A two-helix minibinder against a DUF2116 family protein from Belliella

The target is a DUF2116 family Zn-ribbon domain-containing protein from Belliella, possibly a single domain of it. Its binding site combines a helical face with neighboring strands and loops.

Target sequence: MIIEKRYCKKCNEPIYGRSDKVFCDDGCRNAYNNIHRKETNDCVVKIYKQLRLNRKILEKIYTGGVGNVRVPRNKMLKLGYNFLYLTNFQVDYKGDQYEYCFDYGYLVLDKDWVLVVKDMFE

Starting binder sequence: EFFFFFFFKDKDEALLFFFKKQEQLREEARRVIKSGSKDKKRSLRRIVRIFNRASREFFKELLQ

Here is the predicted structure of the unmutated complex.
């Protein structure tokens, strides 16, 4: 009988035994599954963390002022804000678009400035 | 239609679908605002309200 060498998916060492064995032990199996679970969830976790960071930035700016707060767009970028991600947007009667990360958001005033707001829409 | 993304079992697929629909709606919103039509604006704001409700439920479910 020819014994084919099979290699652990995690550490790439030879494994022996049952033909259905893919890992040399439970430690390698658990580590491999953790890496693959992380890779599978990387997009969701990364985007969600960015949305939470965006919200924290908006919240800090808003609570540091009185009412709605005008800030430079570049200040938001330097703080780590990513304008590609939002959870909601709203269009008011004038056609102005408000973009939200959860309960805080902003309105673009011009190319250099935004107005930071707290959720005023139901 | 917007409740549709709750049917996905894969969170990555559901999230990509959500942002694709969001971007499509944002593009439609920009077109409607440029048109100046009051009827289209009213319809858009209704659709946006429905989408925001679905978005709230989506992110609530995603956190579980």

The target's helical face includes V44, I47, Y48 and L51, and the strand region centers on T87 to V91, with L86 and E99 nearby. All structures are computed, and every statement about binding rests on a prediction for the interface rather than a measurement. Each candidate makes one or more substitutions in the running best, initially the starting binder.

Candidate 1. If L15->N is engineered into helix 1, the target is predicted to find the binder a looser partner. The leucine rests against target V44, whereas the asparagine variant cannot be placed reliably. A polar amide probably suits this nonpolar surface poorly. The starting binder is kept.

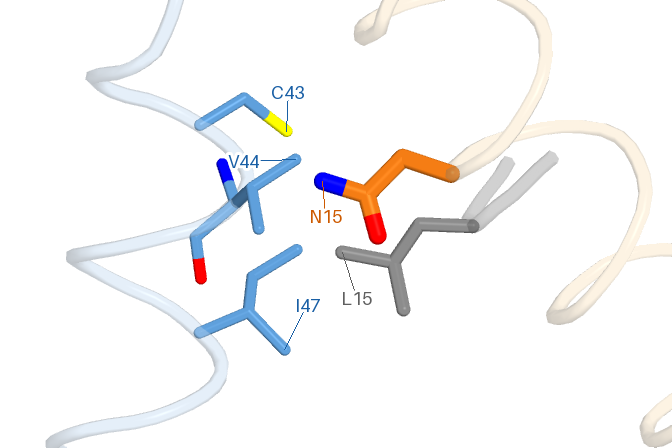
L15->N overlaid on the earlier pose near target C43, V44 and I47, with the old side chain gray, the new one orange and target residues blue. The close-ups each come from a single predicted structure, whose polar contacts are dashed; only those that persist from model to model count as bonds in the text.

Candidate 2. The prediction for L15->K + L25->R + R26->Q, all in helix 1, is a large affinity loss. Originally, binder L15 meets target V44, L25 meets target F89, and R26 forms a salt bridge with target E99. No dependable binding geometry emerges afterward. Charging hydrophobic contacts and removing the ion pair could both contribute, and the set is discarded.

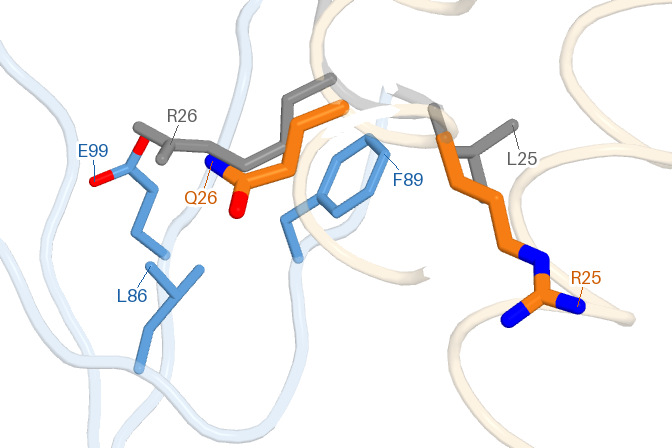
R26->Q and L25->R overlaid on the earlier pose near target L86, F89 and E99.

Candidate 3. Applied to the running best, D12->L strongly favors binding in the model. The helix 1 aspartate contacts only target V44, while leucine lies against target T40, C43 and V44. It plausibly covers this largely nonpolar patch without the cost of burying a charge. This becomes the running best.

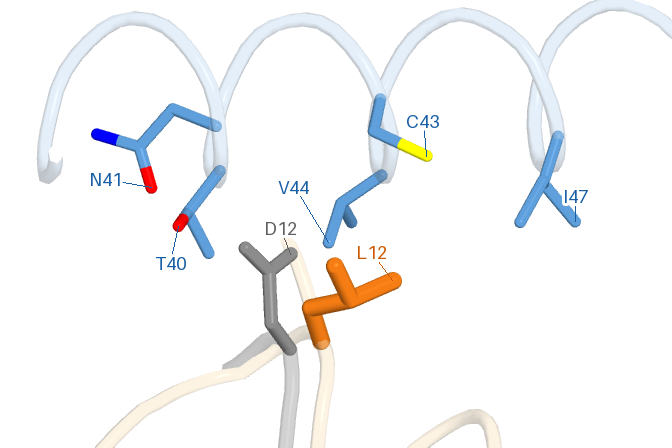
D12->L beside target T40, N41, C43, V44 and I47.

Candidate 4. After F59->E, the binder is expected to bind much more loosely. The helix 2 phenylalanine sits against target L51 and T87, linking the helical face to the strand. With glutamate the pose is uncertain, presumably because a carboxylate cannot replace the ring's hydrophobic contact. F59 stays.

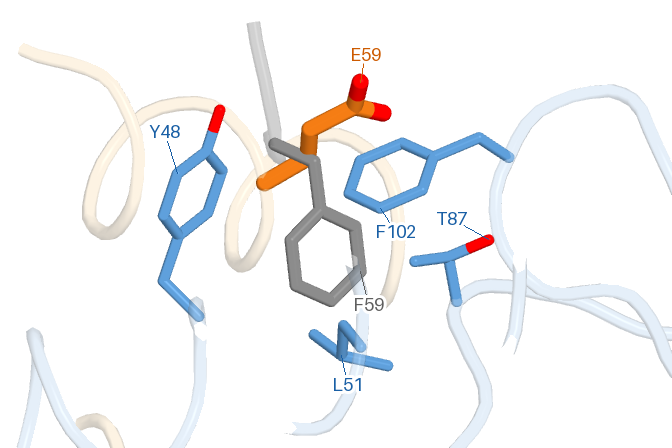
F59->E with target Y48, L51, T87 and F102.

Candidate 5. With R26->N built in, the binder is modelled as a looser partner. Arginine lies along target L86 and F89 and pairs with target E99. The shorter, neutral asparagine keeps F89 and hydrogen-bonds to target Q97, which apparently does not compensate for losing L86 and the salt bridge. Arginine is retained.

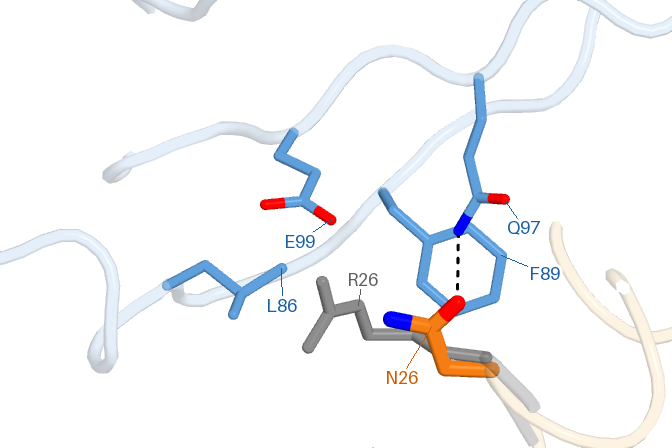
R26->N with target L86, F89, Q97 and E99.

Candidate 6. For Q22->W + S55->H + L62->M, the computed result is a large affinity loss. Binder Q22 in helix 1 hydrogen-bonds to the backbone of target L86 and T87. In helix 2, S55 bonds to that same T87 backbone and L62 contacts target V44. The variant has no reliable placement. Bulky rings may disrupt the backbone bonding, but no substitution is isolated and none is kept.

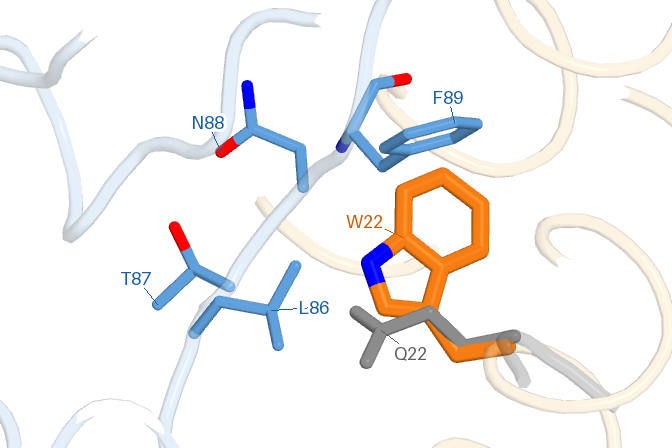
Q22->W with target L86, T87, N88 and F89.

Candidate 7. Introduced into helix 2, N52->H is predicted to be roughly binding-neutral. Asparagine contacts target N88 and hydrogen-bonds to target Q90 and the F89 backbone. Histidine instead bonds to target N88 and D119 while resting against N88 and Q90. Elsewhere, binder K41 and R45 gain bonds to the target backbone, and binder F19 loses target Y85. These exchanges seem to balance, and the running best is unchanged.

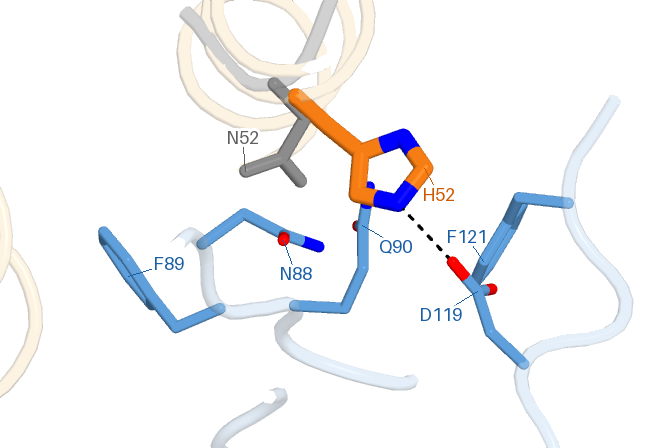
N52->H with target N88, F89, Q90, D119 and F121.

Candidate 8. After L12->K + Q22->H + R26->N, the binder likely binds far more loosely, according to the model. The set replaces the leucine covering target T40, C43 and V44, the glutamine bonded to the target backbone, and the arginine paired with target E99. The resulting pose is unresolved. R26->N is unfavorable alone, so the larger loss suggests a further cost from the other changes. All are dropped.

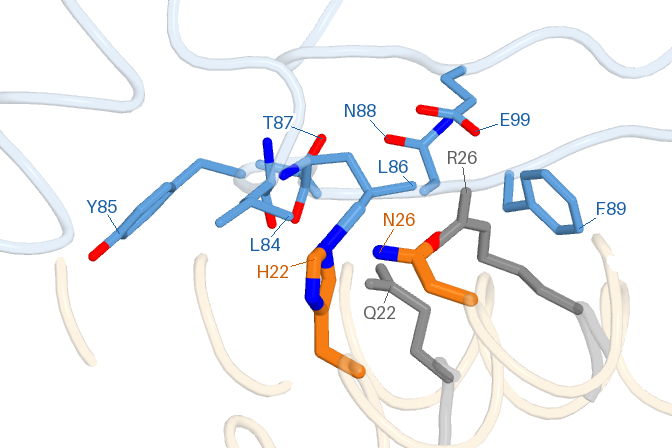
Q22->H and R26->N with target L84 to F89 and E99.

Candidate 9. If L25->Q + R26->E + A29->L is introduced, the target is expected to find the binder a much looser partner. All of the original helix 1 residues touch target F89, and the variant cannot be positioned with confidence. Glutamate may be repelled by target E99, although its share of the loss is unknown. The set is not adopted.

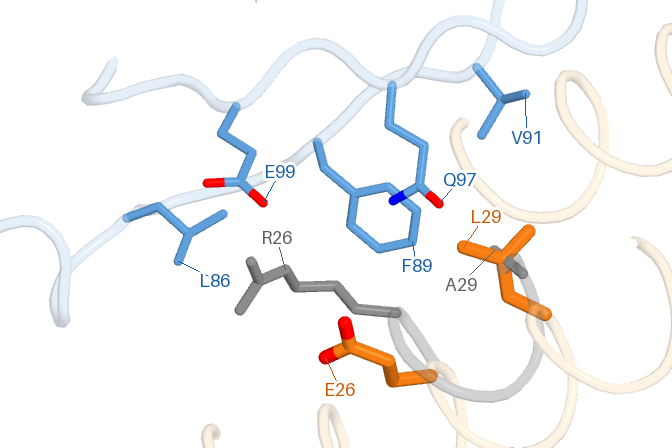
R26->E and A29->L overlaid on the earlier pose near target L86, F89, V91, Q97 and E99.

Candidate 10. The prediction for L63->I is essentially no change in affinity. Both isomers meet target Y48 from the end of helix 2, suggesting that this contact tolerates different aliphatic shapes. The running best keeps leucine.

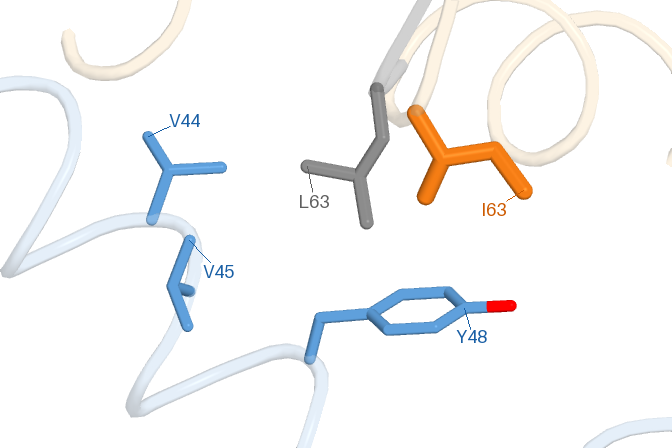
L63->I with target V44, V45 and Y48.

Candidate 11. Applied to the running best, R26->H is computed to disfavor binding. Histidine keeps target F89 and hydrogen-bonds to target Q97 and E99, but gives up the salt bridge and the contact with target L86. Hydrogen bonding alone seems not to replace arginine's charge and reach, so R26 stays.

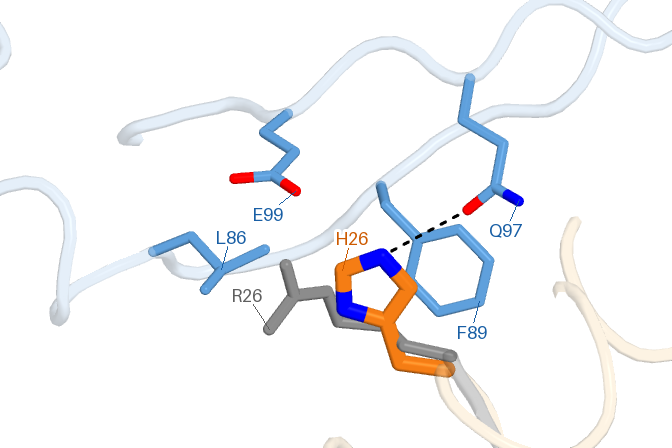
R26->H with target L86, F89, Q97 and E99.

Candidate 12. After R26->L, the binder is predicted to bind much more loosely. Leucine might mimic arginine's nonpolar stem against target L86 and F89, but offers nothing to target E99, and no trustworthy pose is obtained. The milder losses with asparagine and histidine suggest that polar bonding partly sustains this position. Leucine is rejected.

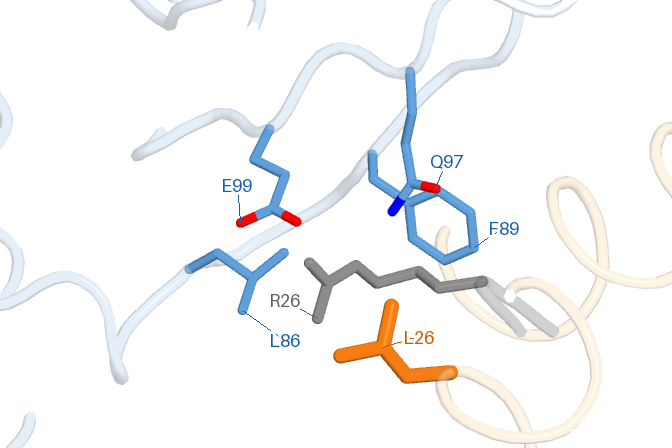
R26->L with target L86, F89, Q97 and E99.

Candidate 13. With A29->L in helix 1, the binder is expected to be a looser partner. Alanine touches target F89, while leucine also reaches target V91 and Q97, and binder F51 gains contact with F89. The added contacts do not explain the loss, though crowding is possible. Alanine is kept.

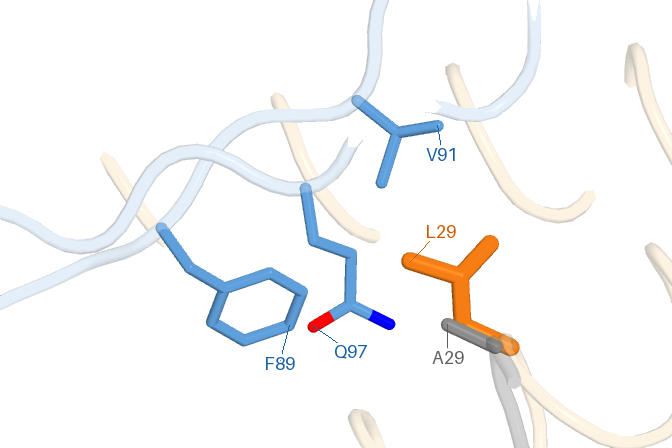
A29->L with target F89, V91 and Q97.

Candidate 14. For L25->F, the computed result is an affinity gain. Both side chains lie against target F89, but an aromatic ring may complement it better. Binder L44, V48 and F51 also gain contacts with target V91, Q90 and F89, respectively, while binder R26 loses target L86. This becomes the running best.

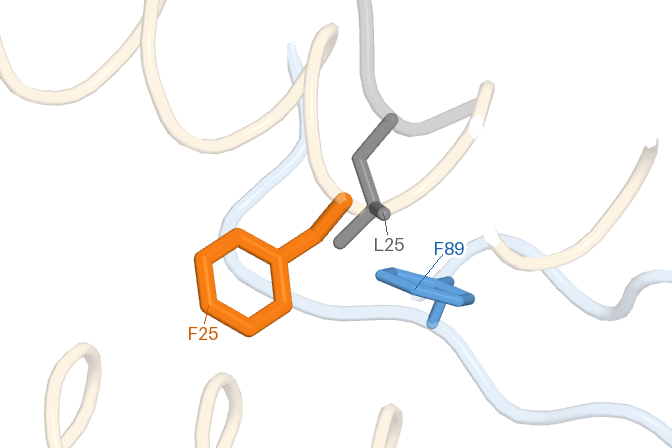
L25->F beside target F89.

Candidate 15. Applied together, I33->A + V48->T + L63->V favor binding in the prediction. In helix 1, I33 rests on target G95, whereas alanine only grazes target V91 and G95. In helix 2, threonine preserves valine's contacts with target F89 and Q90, and V63 still meets target Y48. Binder R26 regains target L86, A29 contacts target F89, and N52 adds a backbone hydrogen bond with target N88. Trimming side chains may let the helices settle, but no single substitution can be credited. The whole set is carried forward.

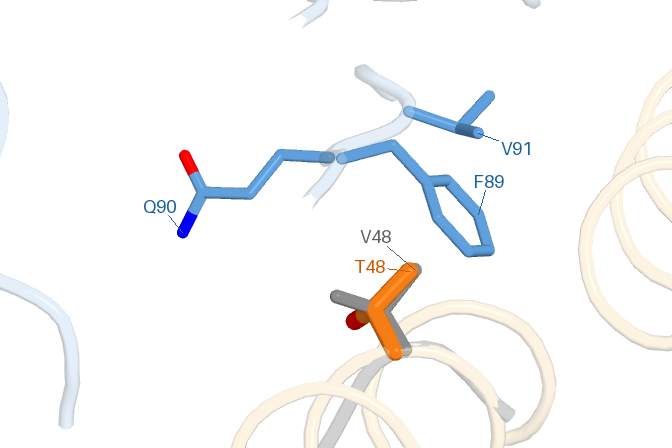
V48->T with target F89, Q90 and V91.

Candidate 16. After K11->V + R26->Y + K40->R, the binder is modelled as binding far more loosely. Binder K11 and K40 only brush target V44 and Y93, respectively, whereas R26 is paired with target E99 and bonded to target Q97. The variant's placement is uncertain. Earlier results make the loss of arginine a likely cause, without isolating it here. The set is discarded.

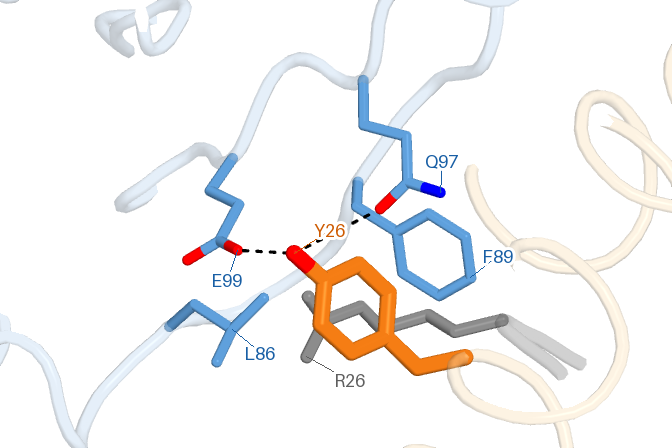
R26->Y with target L86, F89, Q97 and E99.

Candidate 17. If R56->V is engineered into helix 2, the target is predicted to find the binder a much looser partner. Neither residue contacts the target consistently, yet binder L44 loses target V91 and binder N52 loses its hydrogen bonds with target N88. The effect appears indirect, perhaps reflecting valine's lower helix propensity. R56 is retained.

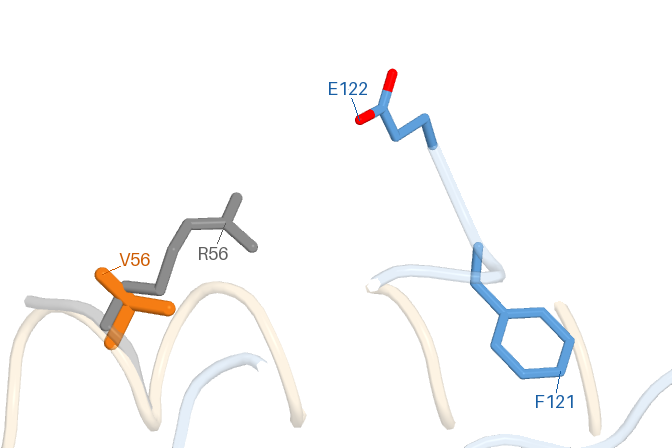
R56->V with target F121 and E122.

Candidate 18. The prediction for R45->N is a large affinity loss. The helix 2 arginine forms a salt bridge with target E122, while asparagine merely skims target V91. Binder N52 again loses its hydrogen bonds with target N88, suggesting that the ion pair helps position the helix. R45 stays.

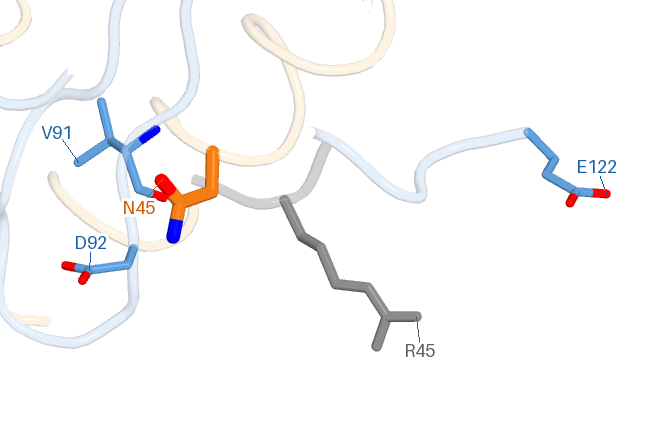
R45->N with target V91, D92 and E122.

The overall best is candidate 15, carrying D12->L + L25->F + I33->A + V48->T + L63->V. Its interface is modelled with confidence, and it is predicted to bind far better than the starting binder.

Final binder sequence: EFFFFFFFKDKLEALLFFFKKQEQFREEARRVAKSGSKDKKRSLRRITRIFNRASREFFKELVQ

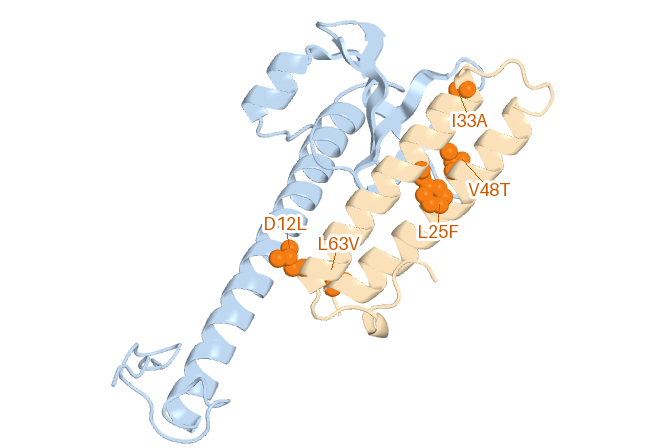
The final complex, with the target pale blue, the binder pale orange and side chains that differ from the start as orange spheres.

Against the target's helical face, the predictions favor hydrophobic binder residues: leucines at 12 and 15 around target V44, phenylalanine at 59 against target L51, and an aliphatic residue at 63 against target Y48. Around target F89, they favor phenylalanine at binder position 25 and a small alanine at 29. Binder Q22, N52 and S55 supply hydrogen bonds along target L86 to F89, although histidine is tolerated at 52 and the other positions are changed only in combination. Arginines at binder positions 26 and 45 suit target E99 and E122, and binder R56 appears worth keeping despite its lack of steady contact. The predictions argue against polar or charged residues at binder positions 12, 15 and 59, added bulk at 29, and replacement of these arginines.